Engineer: A phenylalanine is the only aromatic residue in this site on the ferredoxin subunit of toluene 1,2-dioxygenase from Chloroflexota. The binder is a nanobody, numbered sequentially along its chain.

Target: MDIGDRPIVIFNIAGRLFAIGDVCTHDDGPLGDGELDGYNIVCPRHGAEFDVRSGKVMKMPAVVDVPAYPVRVTDGTIQIGIPKEQA

Starting nanobody: QVQLQESGGGLVQAGGSLRLSCAASGRTSSILLMGWFRQAPGKEREFVATIYWIGGSTYYTDSVKGRFTISRDNAKNTVYLQMNSLKPDDTAVYYCAATLRLRGPPTDPRLYQYWGQGTQVTVSS

Computed backbone of the complex, before any changes:
């Protein structure tokens, strides 16, 4: 799902929602196509891993974190917090 | 990691009702969307209805609004499609679909990672 031109993927782990950027920082492929191993999403191409709670890289060959976004459910609607800070 | 088993299809006269069921097993605690698509002969698979597992919001294609109701039973990891006021144009194979990731619109079949085998619904005039 794209929010403000940002590809984002949402995961559900035992009823808790987590949102990260959907672009693997190693090969620019869609990160959400991978498998979850605990809290780590495993990029399907070369096996880079990212923690879905924080976006932090956990396993090579990726070396750059993906963005993580706060997520909540309000009145049955999933909401994702997007930073508004101008660089 | 998720298996889907559909039931409830069959032959029904126009104006009649059917209830489809789809039971999920496997890694069901991670489901985010579960819903129904259909494919009539010679046509592309099309979205019918979906329900968000968290929050419970529902979405329907326009041609079924007011006639079909999607619902769920969390204790059984099952979704239902109650189909009322059936029309011959509703004739299709109905597929249950589920995804553990949200990364696009719920109407896009490419969002859904897991699919059932399909159940035939035939509506006679």
């Amino acid at each position: 799902m794209d929010i403000g031109d940002r590809p984002i993927v949402i995961f559900n782990i035992a009823g808790r929602l987590f949102a990260i950027g959907d672009v693997c920082t190693h090969d620019d492929g869609p990160l959400g196509d991978g498998e979850l191993d605990g809290y780590n999403i495993v990029c399907p191409r070369h096996g880079a891993e990212f923690d879905v709670r924080s976006g932090k890289v956990m396993k090579m060959p990726a070396v750059v974190d993906v963005p993580a976004y706060p997520v909540r459910v309000t009145d049955g609607t999933i909401q994702i917090g997007i930073p508004k800070e101008q660089a | 990691q998720v298996q889907l088993q559909e039931s409830g299809g069959g032959l029904v006269q126009a104006g009649g009702s059917l209830r489809l069921s789809c039971a999920a097993s496997g890694r069901t605690s991670s489901i985010l969307l579960m819903g129904w698509f259909r494919q009539a002969p010679g046509k592309e698979r099309e979205f019918v209805a979906t329900i968000y597992w968290i929050g419970g919001s529902t979405y329907y294609t326009d041609s079924v609004k007011g006639r079909f109701t999607i619902s769920r039973d969390n204790a059984k990891n099952t979704v239902y499609l109650q189909m009322n006021s059936l029309k011959p144009d509703d004739t299709a194979v109905y597929y249950c679909a589920a995804t553990l990731r949200l990364r696009g619109p719920p109407t896009d079949p490419r969002l859904y990672q897991y699919w059932g085998q399909g159940t035939q619904v035939t509506v006679s005039s």

Analyst: That is the target's Phe11, on a strand with Val9, Ile10 and Asn12. The nanobody's CDR1 meets Asn12, CDR2 reaches Leu17 and Gly76, and CDR3 runs along the strand toward Asp22 and Asp33. All structures and binding outcomes here come from computer models, not measurements.

Engineer: With the starting design as parent, what does G56D do in CDR2?

Analyst: The prediction is essentially unchanged, so the parent stays. Gly56 has no lasting contact, while Asp56 forms a backbone-to-backbone hydrogen bond with the target's Gly76. That bond does not use the new carboxylate and brings no evident benefit.

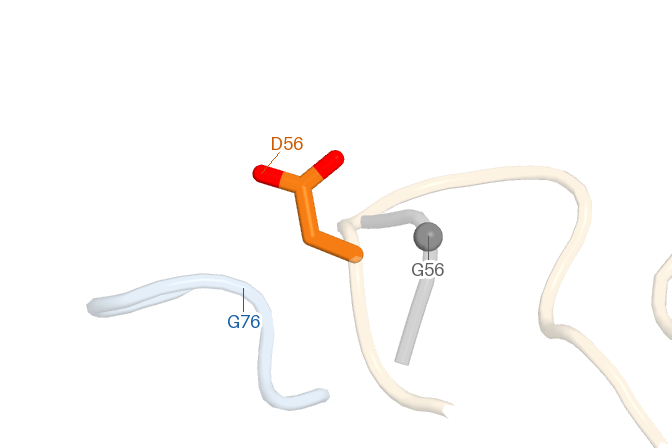
G56D beside the target's Gly76, with the old side chain gray, the new one orange and target residues blue. Dashes in these pictures mark polar contacts in a single prediction; the text counts only contacts that most of the models share.

Engineer: What about S30G in CDR1?

Analyst: It is predicted to stabilize the complex and becomes the parent. Ser30 hydrogen-bonds to the backbone of the target's Asn12, which Gly30 only grazes, and the binder's Ser29 also loses its bond to Asn12. These losses don't explain the gain, though glycine might let the loop relax.

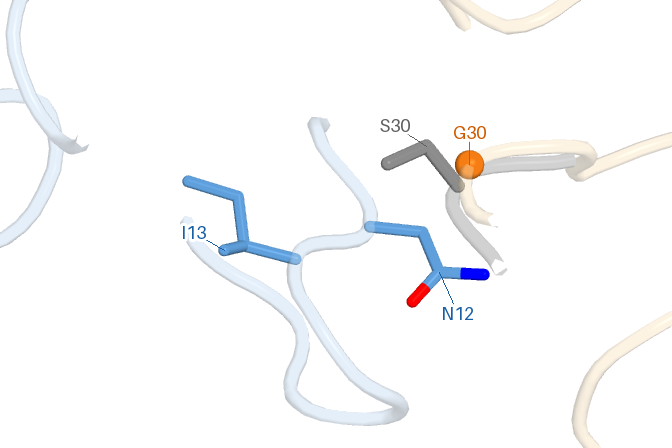
S30G with the target's Asn12 and Ile13.

Engineer: And R103H in CDR3?

Analyst: It comes out far behind in the prediction. Arg103 forms salt bridges with the target's Asp22 and Asp33, rests on Val9 and Gly32, and shares a backbone bond with Met1. His103 merely brushes Ile8 and Asp22. Shorter and mostly neutral, histidine probably cannot satisfy the acidic pair.

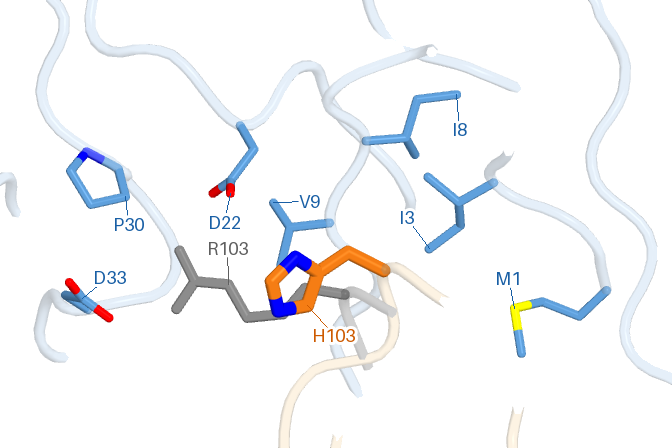
R103H with target residues including Val9, Asp22 and Asp33.

Engineer: How does the nearby R101Y fare?

Analyst: It is expected to reduce affinity sharply. Arg101 lies against the target's Val9, Phe11, Gly32 and Leu36, hydrogen-bonding to the Gly32 and Gly34 backbone. Tyr101 adds Ile41 and a bond to Leu36's backbone, but loses Val9 and both original bonds. Arginine's multiple donors likely suit those backbone carbonyls better than one hydroxyl.

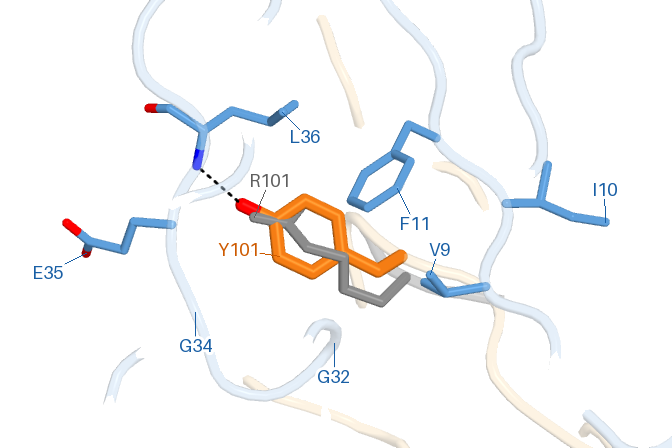
R101Y with target residues including Phe11, Gly32, Gly34 and Leu36.

Engineer: What happens with L32M+G56D+L102G, one substitution in each CDR?

Analyst: It draws level with the parent in silico and is not kept. The binder's Met32 trades the target's Phe11 for Leu17, and Asp56 bonds to Gly76. Gly102 keeps the backbone bond with the target's Ile10 but loses leucine's packing there and on Met1. Gains and losses may cancel.

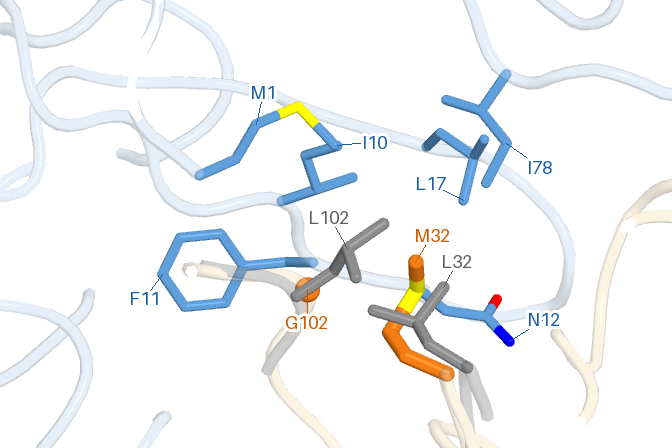
L32M and L102G with target residues including Ile10, Phe11 and Leu17.

Engineer: And G56D+L102G+G104W?

Analyst: That is predicted to destabilize the complex severely. Asp56 and Gly102 behave as before, while Trp104, replacing a CDR3 glycine that skims the target's Met1, finds no stable partner. The binder's Leu32 also loses the target's Phe11, and Arg101 loses Val9. Removing packing while adding unused bulk may unsettle CDR3.

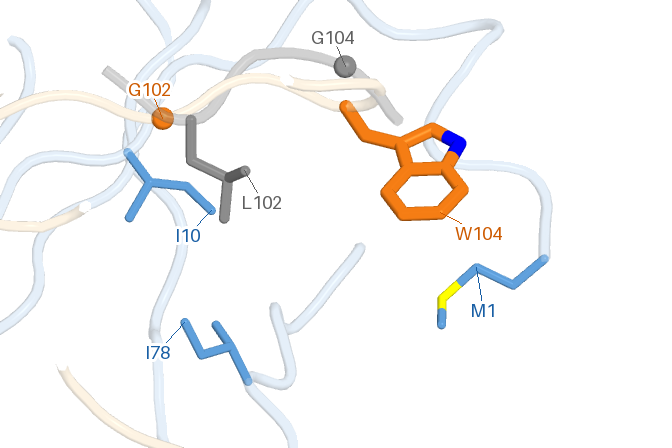
L102G and G104W with the target's Met1, Ile10 and Ile78.

Engineer: What does G56D do alone, now that the parent carries S30G?

Analyst: Predicted binding again holds steady, and the parent stays. A faint touch on the target's Gly76 becomes a backbone bond, and the binder's Ile54 picks up the target's Gly15, apparently to little effect.

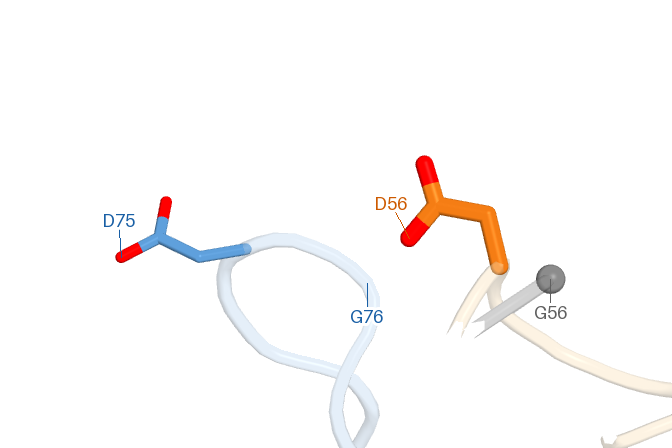
G56D with the target's Asp75 and Gly76.

Engineer: How about its neighbor, G55Y?

Analyst: It underperforms in silico. Gly55 lightly touches the target's Val73 and Gly76. Tyr55 settles against Val73, but the binder's Arg103 loses the target's Val9. The ring may shift the nanobody, or this turn may need glycine's flexibility.

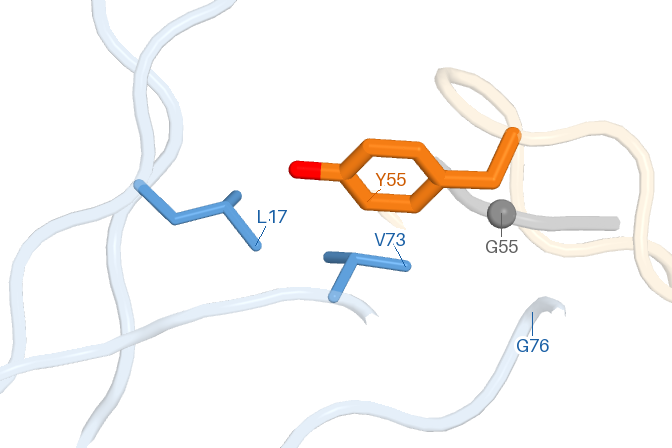
G55Y with the target's Leu17, Val73 and Gly76.

Engineer: What does I31N+L100F+G104L give?

Analyst: It is predicted to diminish binding greatly, and no reliable placement emerges. In the parent, Ile31 in CDR1 has a backbone bond to the target's Asn12, while Leu100 in CDR3 grazes Ile10 and Phe11, and Gly104 grazes Met1. Larger side chains could crowd CDR3, but no substitution can be singled out.

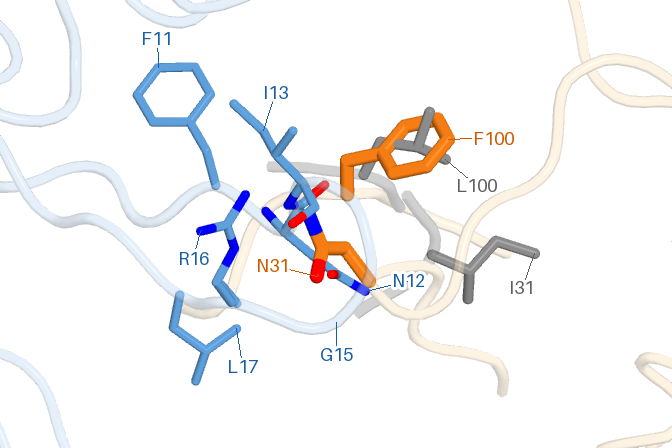
I31N and L100F laid onto the earlier pose, near the target's Phe11 and Asn12.

Engineer: And L32T+G55Y+S57N?

Analyst: This trial falls far behind in the prediction. The binder's Leu32 covers the target's Ile10, Phe11 and Asn12, whereas the shorter Thr32 hardly reaches the strand. Asn57 drops serine's hydrogen bond to the target's Gly76, and Tyr55 leans on Val73 and Gly76. Lost hydrophobic cover may compound the cost of Tyr55.

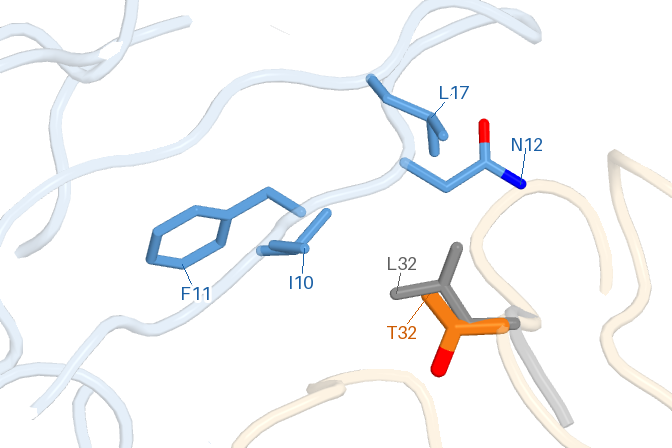
L32T with the target's Ile10, Phe11, Asn12 and Leu17.

Engineer: What about S57L alone, in CDR2?

Analyst: Expected affinity is about the same, so it is not adopted. Leu57 gives up the hydrogen bond and only brushes the target's Gly76 and Thr77, suggesting that bond is dispensable.

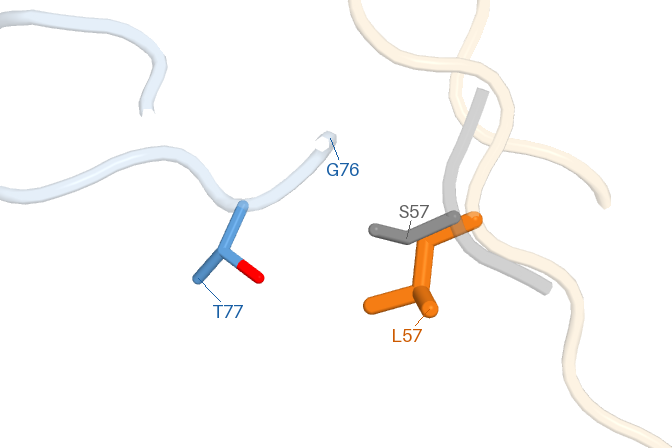
S57L with the target's Gly76 and Thr77.

Engineer: How does L32F+R103Y+P109L do?

Analyst: It underperforms badly in silico, with no trustworthy binding arrangement. Tyrosine cannot reproduce Arg103's salt bridges, a plausible cause given R103H. However, phenylalanine could also crowd the target strand beside the binder's Leu32, and Pro109, though without steady contacts, may shape CDR3.

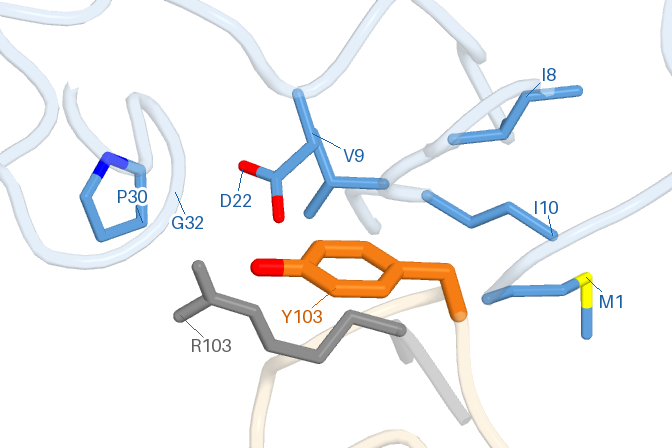
R103Y laid onto the earlier pose, near the target's Val9, Asp22 and Gly32.

Engineer: And L32M+G56D+G104W?

Analyst: The combination is predicted to boost binding and becomes the parent. Trp104, unlike glycine, nestles against the target's Ile10 and Ile80, hydrophobic partners suited to its ring. Met32 shifts from the target's Ile10 and Phe11 to Leu17, keeping Asn12, and Asp56 bonds to Gly76. The binder's Ile31 and Ser57 lose their hydrogen bonds.

Tryptophan finds no partner in the earlier trial with L102G, so Leu102 may help seat it. Position 32 also differs between those variants, though, and no substitution earns sole credit.

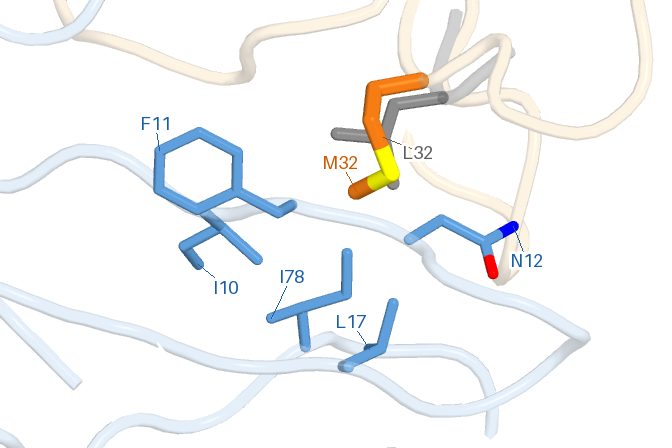
L32M with target residues including Ile10, Asn12 and Leu17.

Engineer: From this parent, what does G30N+R103Y+W104N do?

Analyst: It is expected to reduce affinity drastically, and the model cannot place it convincingly. It removes both the charge facing the target's Asp22 and Asp33 and the ring on Ile10 and Ile80, either of which could matter. The effect of replacing Gly30, beside the target's Asn12, cannot be separated.

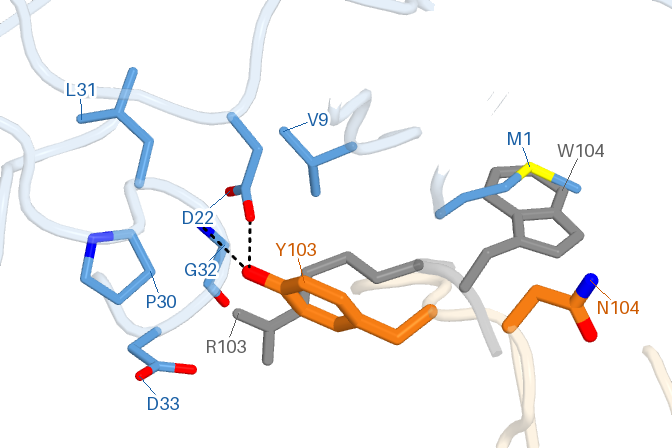
R103Y and W104N with target residues including Met1, Asp22 and Asp33.

Engineer: What about I31Q+Y52I+R101L?

Analyst: It trails far behind in the prediction, with its position uncertain. Leucine cannot supply Arg101's hydrogen bond to the target's Gly34, echoing R101Y. The variant also replaces Tyr52, which rests on the target's Ile78 from CDR2, and Ile31, which skims Asn12, so the cause may be shared.

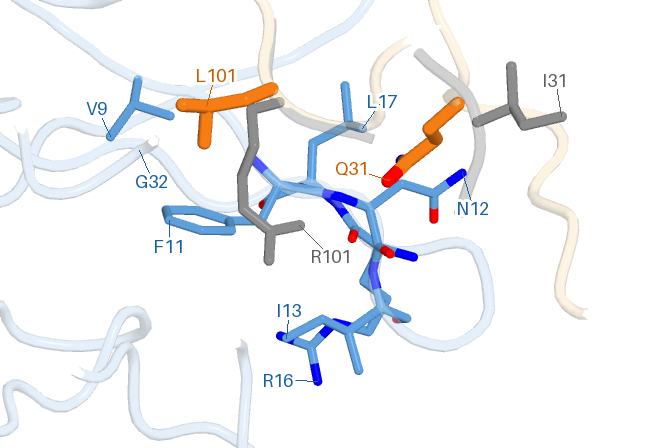
R101L and I31Q laid onto the earlier pose, near the target's Phe11, Asn12 and Gly32.

Engineer: And I54L+L100K+R103T?

Analyst: A large destabilization is predicted, without a dependable model of the complex. Threonine lacks Arg103's reach and charge. Lys100 brings a charge near the target's hydrophobic Ile10 and Phe11, and Leu54 reshapes a contact with Asn12 and Leu17. Losing the salt bridges is a likely contributor.

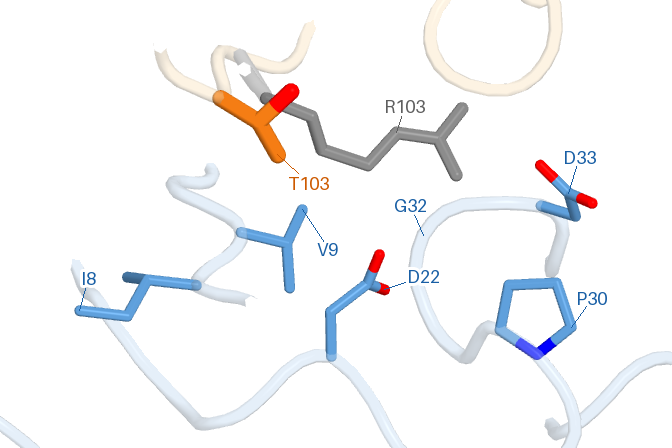
R103T with target residues including Val9, Asp22 and Asp33.

Engineer: What does M32H do?

Analyst: It is predicted to diminish binding steeply and yields no credible docking. Met32 lies against the target's Asn12 and Leu17. A rigid polar ring probably fits poorly where the flexible, nonpolar leucine and methionine are accommodated.

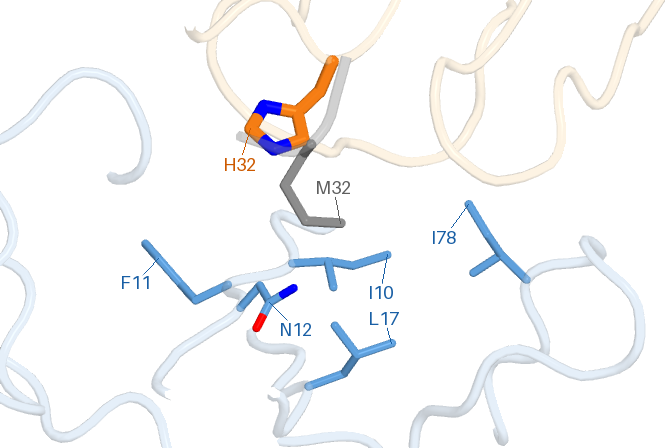
M32H with target residues including Ile10, Asn12 and Leu17.

Engineer: Which design is best overall?

Analyst: The one carrying S30G+L32M+G56D+G104W, which comes out far ahead of the start in the prediction and has a confidently modeled interface.

Final nanobody: QVQLQESGGGLVQAGGSLRLSCAASGRTSGIMLMGWFRQAPGKEREFVATIYWIGDSTYYTDSVKGRFTISRDNAKNTVYLQMNSLKPDDTAVYYCAATLRLRWPPTDPRLYQYWGQGTQVTVSS

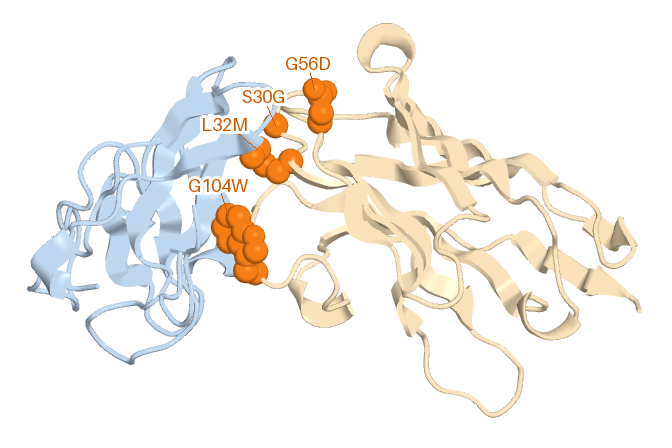
The final complex, with the target pale blue, the binder pale orange and side chains differing from the start as orange spheres.

Engineer: So what does this target want from a binder?

Analyst: The predictions favor two CDR3 arginines: Arg103 for the target's Asp22 and Asp33, and Arg101 for Phe11 and the backbone around Gly34. Beside them, they favor Leu102 on the target's Ile10 and, in that company, Trp104 on Ile10 and Ile80.

In CDR1, they favor glycine at 30 and methionine or leucine at 32. In CDR2, Tyr52 and Ile54 cover the target's Ile78 and Leu17, though neither is varied alone, while positions 56 and 57 tolerate the single changes tried. They argue against replacing either arginine, putting a polar residue at 32 or tyrosine at 55, and pairing Trp104 with glycine at 102.